How does a small protein grip a surface where greasy and charged groups sit side by side? This site, on a methyltransferase domain-containing protein from Burkholderiaceae, mixes tryptophan, leucine and proline with arginine and lysine, along strands and loops. A binder has to cover the former without stranding the charges of the latter. All structures and binding outcomes here were computed, not measured.

The target: MSLNFFKQWLRGPATVGAVAPSSRCLADAMADGVEAFEAIVEVGAGTGVVTDSLVRRHPSARLIVFELGDQLATELRGRFPQAHVVGGAFHANASVLQDLPAKTIIVSGLPFRSLSSDVVEPTVAAFAELLYADRARRLVQFTYQPRVPFTAPVGLCWHRIKTVWLNAPPANVWHLSSKTNWQGSDAAELGASA

The starting design, a 92-residue minibinder: QHFDDALLNLTDEQLDATLEYAYEFANDDDDDDDEYVVSDDDREADAIARLVFEVLKAAREHLDPGDFKEFARVLIKLLAEMDVDRDRRRRQ

Its first helix lay against the target's Pro146, Trp165 and Pro170, a loop paired backbone to backbone with the target's Trp158 and Arg160, and two further helices added packing and salt bridges. Each variant was made from the baseline, the best design up to that point.

When it came to Leu8Phe with Asp42Glu, predicted binding got better, and the pair became the baseline. Leu8, in the binder's opening loop, had made no steady contact, whereas phenylalanine reached the target's Leu166. In the second helix, Glu42 kept aspartate's contacts with the target's Ile161, Lys162 and Thr163 but lost the salt bridge to Arg160. The new hydrophobic contact may have helped, though the binder also shifted and neither mutation was tested alone.

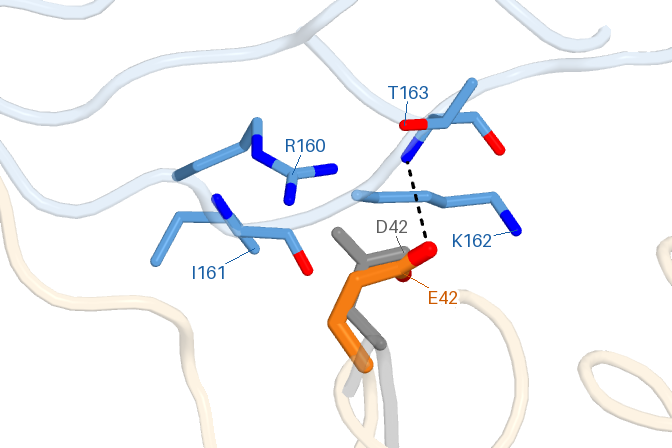
Asp42Glu beside the target's Arg160, Ile161, Lys162 and Thr163, with the old side chain gray, the new one orange and target residues blue. Dashes in these pictures mark polar contacts in a single prediction; only those that persist from model to model count as bonds in the text.

Carrying Ala22Leu, the design was predicted to be a far stronger binder, and the mutation stayed. Alanine, in the first helix, had no steady partner. Leucine settled against the target's Trp165 as the pose adjusted, suggesting that the larger side chain covered a part of the indole ring that a methyl group could not reach.

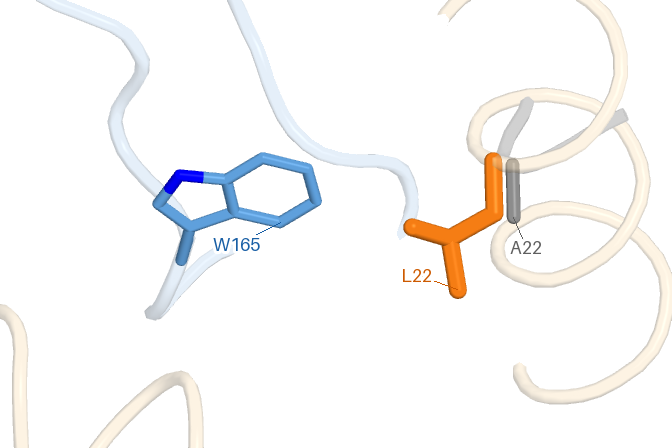
Ala22Leu and the target's Trp165, with the old binder laid onto the new pose.

Adding Glu20Ile and Glu42Arg made modelled binding much weaker, so both were dropped. Ile20 packed against the target's Lys7, which glutamate had only grazed. Arg42 traded a hydrogen bond with the target's Thr163 backbone for one with Ile161, and the binder's Ser39 lost its pairing with Arg160. A positive charge near the target's Arg160 and Lys162 is the likelier culprit.

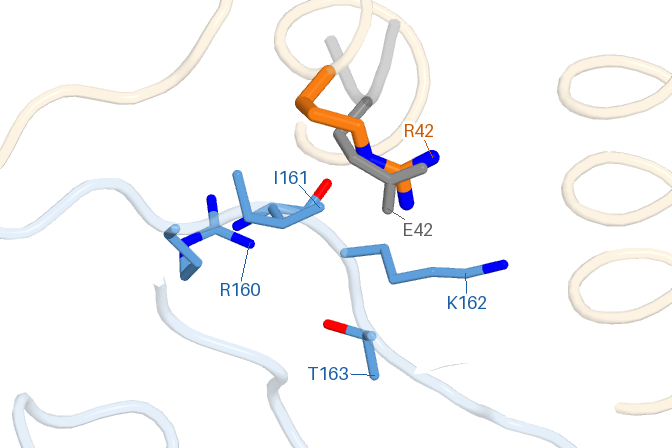
Glu42Arg among the target's Arg160, Ile161, Lys162 and Thr163.

Val38Ala, Ser39Glu and Asp46Asn together were flagged for a predicted affinity loss and discarded. In the pairing loop, Glu39 added a hydrogen bond to the target's His159, but Ala38 hardly reached Arg160, where valine had packed. In the second helix, neutral Asn46 gave up aspartate's salt bridge to that same arginine. Loosening the hold on it plausibly outweighed the new bond.

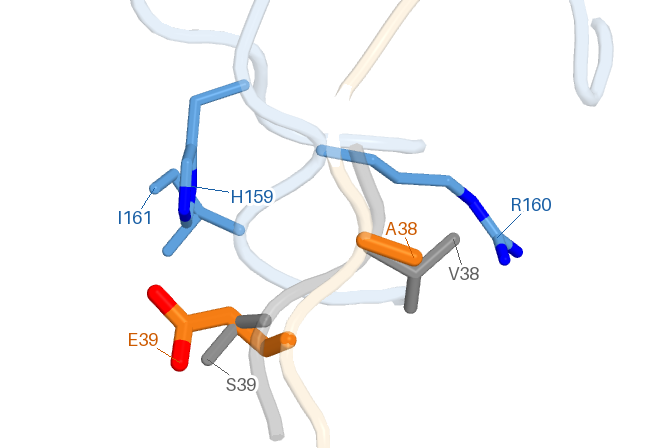
Ser39Glu and Val38Ala along the target's His159, Arg160 and Ile161.

Predicted affinity following Arg60Val and Asp83Leu turned out about the same, and the baseline stood. The pose moved, and Val60, in the second helix, met the target's Phe5, Phe6 and Trp9, where arginine had had no steady contact. Leu83, in the third, still touched the target's Trp165 but forfeited the salt bridge to Lys162. Gain and loss may have cancelled.

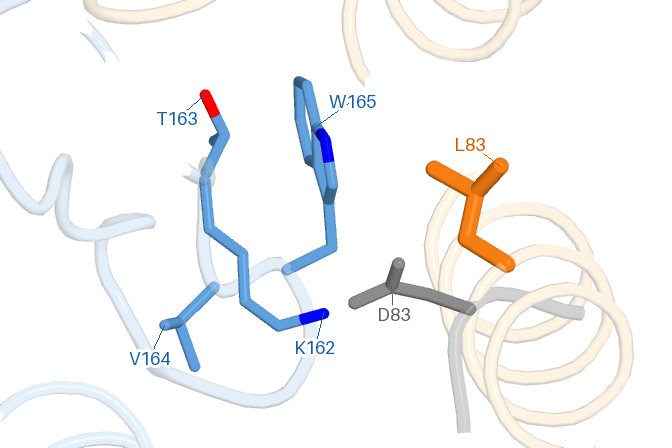
Asp83Leu near the target's Lys162, Thr163, Val164 and Trp165.

Leu10Ile with Val37Gln probably left the binder holding on about as tightly, by prediction, and neither was kept. Either residue at loop position 10 only brushed the target's Ala168. Gln37 preserved valine's packing on the target's His159 and its hydrogen bonds to Trp158 and Arg160. Those bonds use the backbone, which may explain the tolerance.

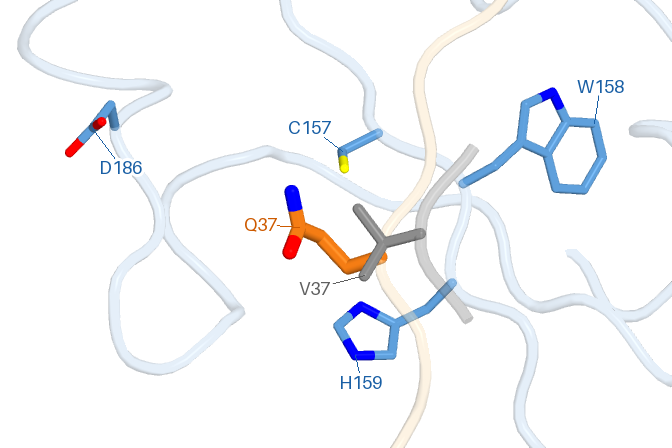
Val37Gln with the target's Cys157, Trp158, His159 and Asp186.

With Tyr36Leu, computed binding got worse, and tyrosine stayed. From the pairing loop, its ring had spanned the target's Val148, Trp158, Arg160 and Trp174. Leucine reached only Trp174, and the binder's nearby Asp34 and Ser39 lost hydrogen bonds too. Greasiness alone seemed a poor substitute for a broad, flat ring.

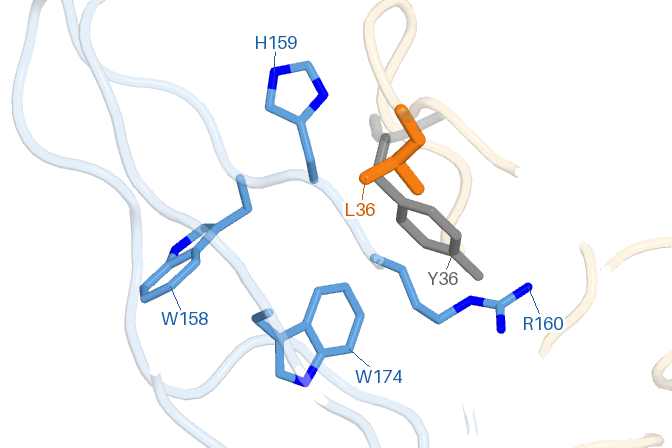
Tyr36Leu by the target's Trp158, His159, Arg160 and Trp174, with the old binder laid onto the new pose.

Carrying Leu10Met and Tyr21Gln, the design was expected to be a weaker binder and was set aside. Met10 packed on the target's Ala168 more fully than leucine had. But Tyr21, in the first helix, had nestled among the target's Tyr144, Gln145, Pro146, Thr163, Trp165 and Pro170 while hydrogen bonding to Asn172. Glutamine retained only Tyr144 and Pro170, so the missing ring probably accounted for the decline.

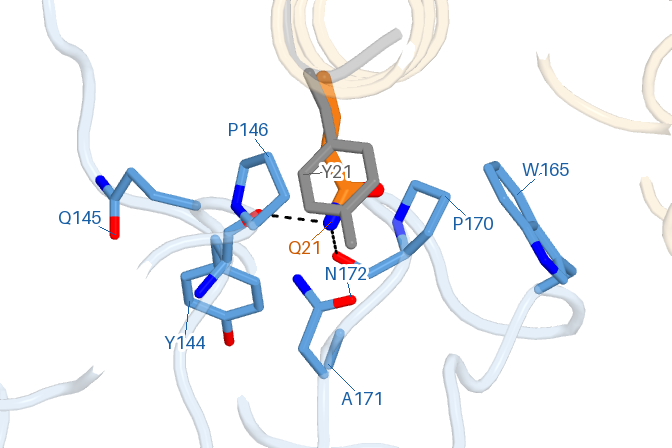
Tyr21Gln amid the target's Tyr144, Gln145, Pro146, Trp165, Pro170 and Asn172.

Adding Leu19Phe, Glu24Pro and Val38Thr made predicted binding far weaker, and none was retained. The complex could not be placed reliably, so the new contacts are unknown. Previously, Leu19 had no steady partner, Val38 lay on the target's Arg160, and Glu24 touched Pro146 and formed a salt bridge with Arg147. Proline removes that charge and lacks the backbone NH a helix needs, making it a reasonable suspect.

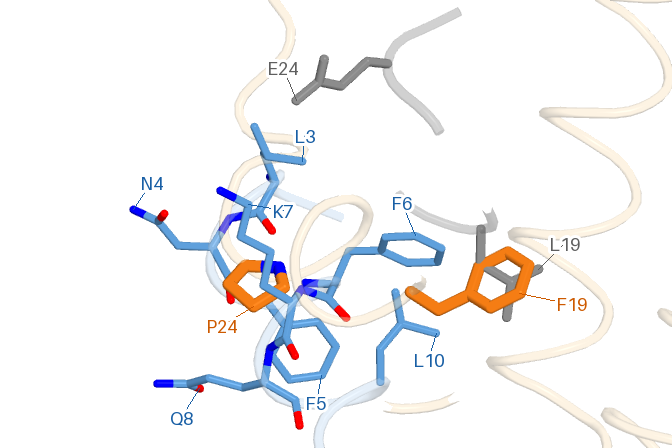
Glu24Pro and Leu19Phe, laid onto the earlier design's pose, with target residues including Phe5, Phe6 and Lys7.

Ala45Met with Asp64Ser was flagged for a predicted affinity gain and became the baseline. Met45, in the second helix, just grazed the target's Trp165, where alanine had no steady contact. Loop position 64 had no steady partner before or after. These contacts do little to explain the improvement.

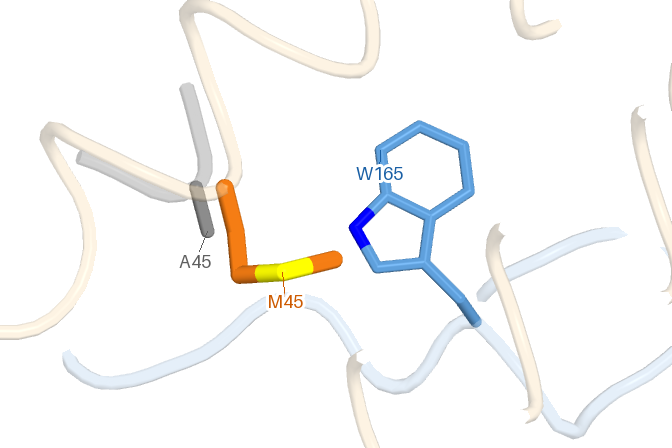
Ala45Met and the target's Trp165.

Modelled affinity following Phe3Tyr, Asp5Val and Glu35Pro turned out higher, and all were carried forward. Neither Phe3 nor Asp5 had engaged the target steadily. Tyr3 now lay against the target's Arg24, Cys25, Asp28 and Leu166, hydrogen bonding to that aspartate, while Val5 also covered Leu166. Pro35, like glutamate, merely skimmed the target's Trp158. Anchoring the opening loop seems the best explanation, though no mutation was isolated.

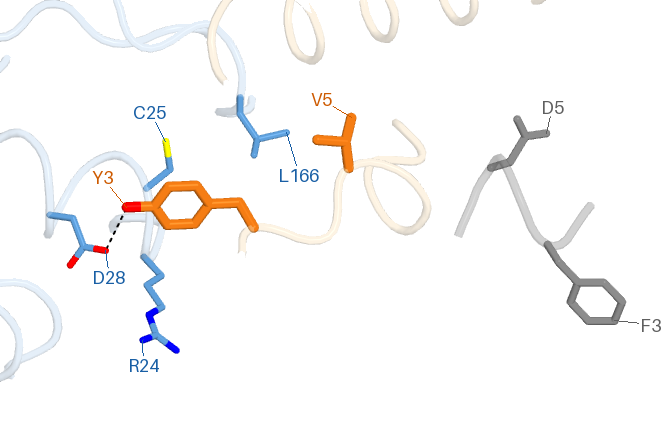
Phe3Tyr and Asp5Val with the target's Arg24, Cys25, Asp28 and Leu166, the old binder laid onto the new pose.

Glu20Asp with Asp33Glu left expected binding about as tight as before, and the baseline was unchanged. Both swaps, in the first helix and the following loop, conserved charge, and neither position touched the target steadily in either form.

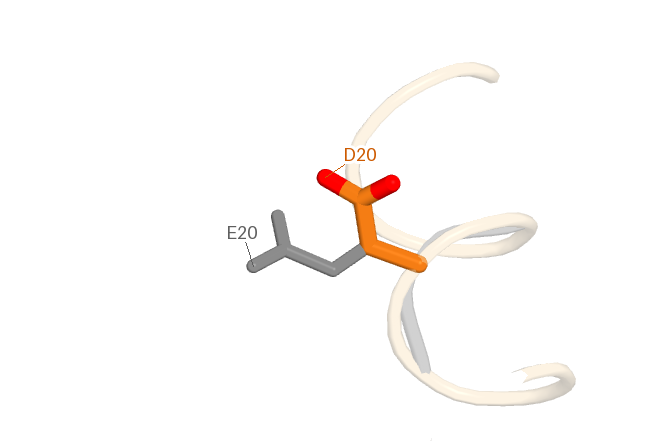
Glu20Asp, with the old binder laid onto the new pose and no target residue close enough to draw.

When it came to Asp28Met and Asp31Asn, predicted binding stayed roughly where it was, so they were not adopted. In the loop after the first helix, Met28 packed on the target's Pro146, which aspartate had only brushed, while position 31 remained unengaged. Extra packing here apparently offered little.

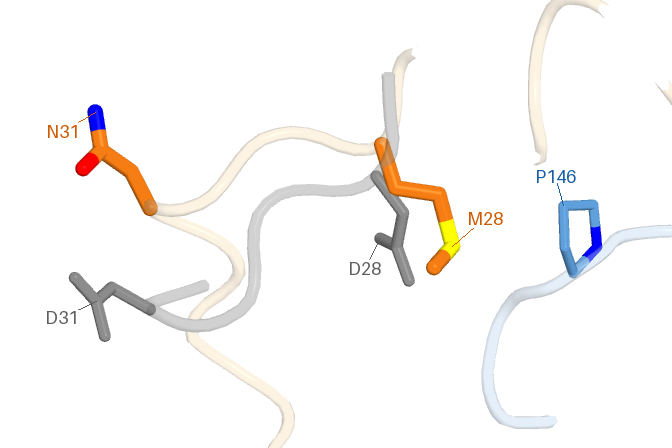
Asp28Met and Asp31Asn with the target's Pro146.

Carrying Asp33Glu and Arg86Ile, the binder was predicted to be much like the baseline, which was kept. Position 33 again found no partner. Ile86, in the third helix, removed a positive charge from beside the target's Lys162 but made no steady contact itself. That repulsion may have been mild.

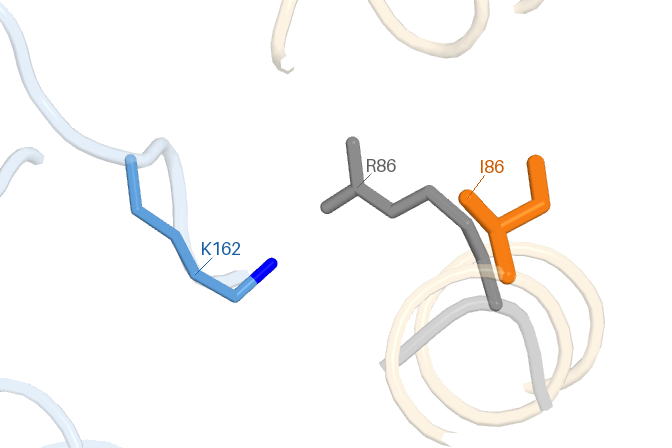
Arg86Ile near the target's Lys162.

Adding Leu7Ala and Phe25Leu made little difference to computed binding, and they were left out. Loop position 7 had no steady contact either way. Leu25, in the first helix, kept phenylalanine's contact with the target's Pro146 but lost Trp165, and the binder's Ser39 slipped from Arg160. Other residues around the tryptophan may have sufficed.

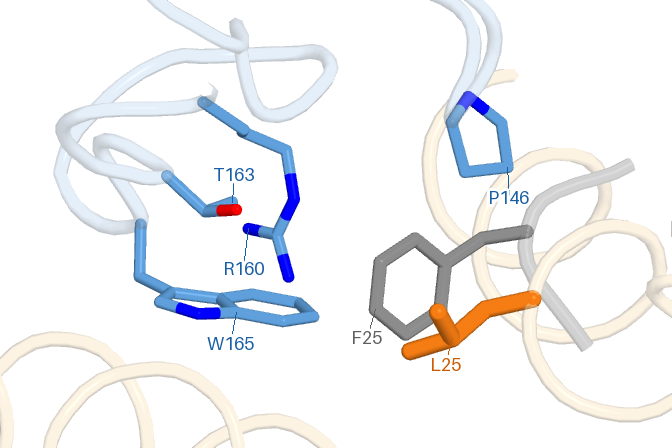
Phe25Leu with the target's Pro146, Arg160, Thr163 and Trp165.

The best design therefore combined Phe3Tyr, Asp5Val, Leu8Phe, Ala22Leu, Glu35Pro, Asp42Glu, Ala45Met and Asp64Ser. It was predicted to bind far better than the start, with a confidently modelled interface.

Its sequence: QHYDVALFNLTDEQLDATLEYLYEFANDDDDDDDPYVVSDDEREMDAIARLVFEVLKAAREHLSPGDFKEFARVLIKLLAEMDVDRDRRRRQ

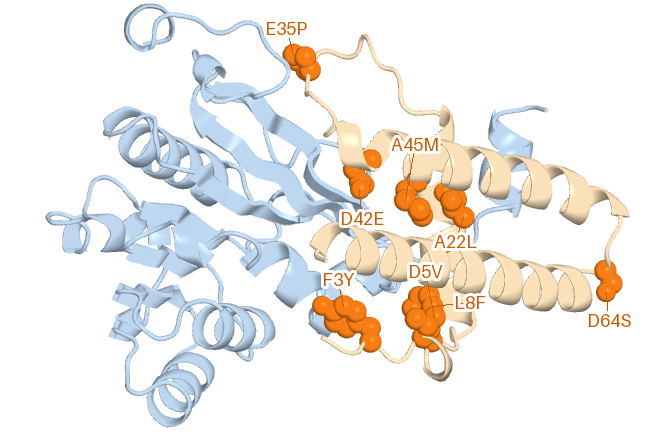
The final complex, with the target pale blue, the binder pale orange and side chains that differ from the start as orange spheres.

The predictions favored hydrophobic cover for the target's Trp165 and Leu166, most clearly through leucine at binder position 22, with support from Tyr3, Val5 and Phe8. They favored tyrosine's broad ring at 36, beside the target's Trp158 and Trp174, and probably at 21, between its Pro146 and Pro170. Backbone pairing at 37 tolerated either valine or glutamine. On evidence from combined mutations, they also favored valine at 38 and acids at 42 and 46, facing the target's Arg160. The things to avoid were giving up the rings at 21 and 36 and, less certainly, placing a positive charge at 42 or a proline within the first helix.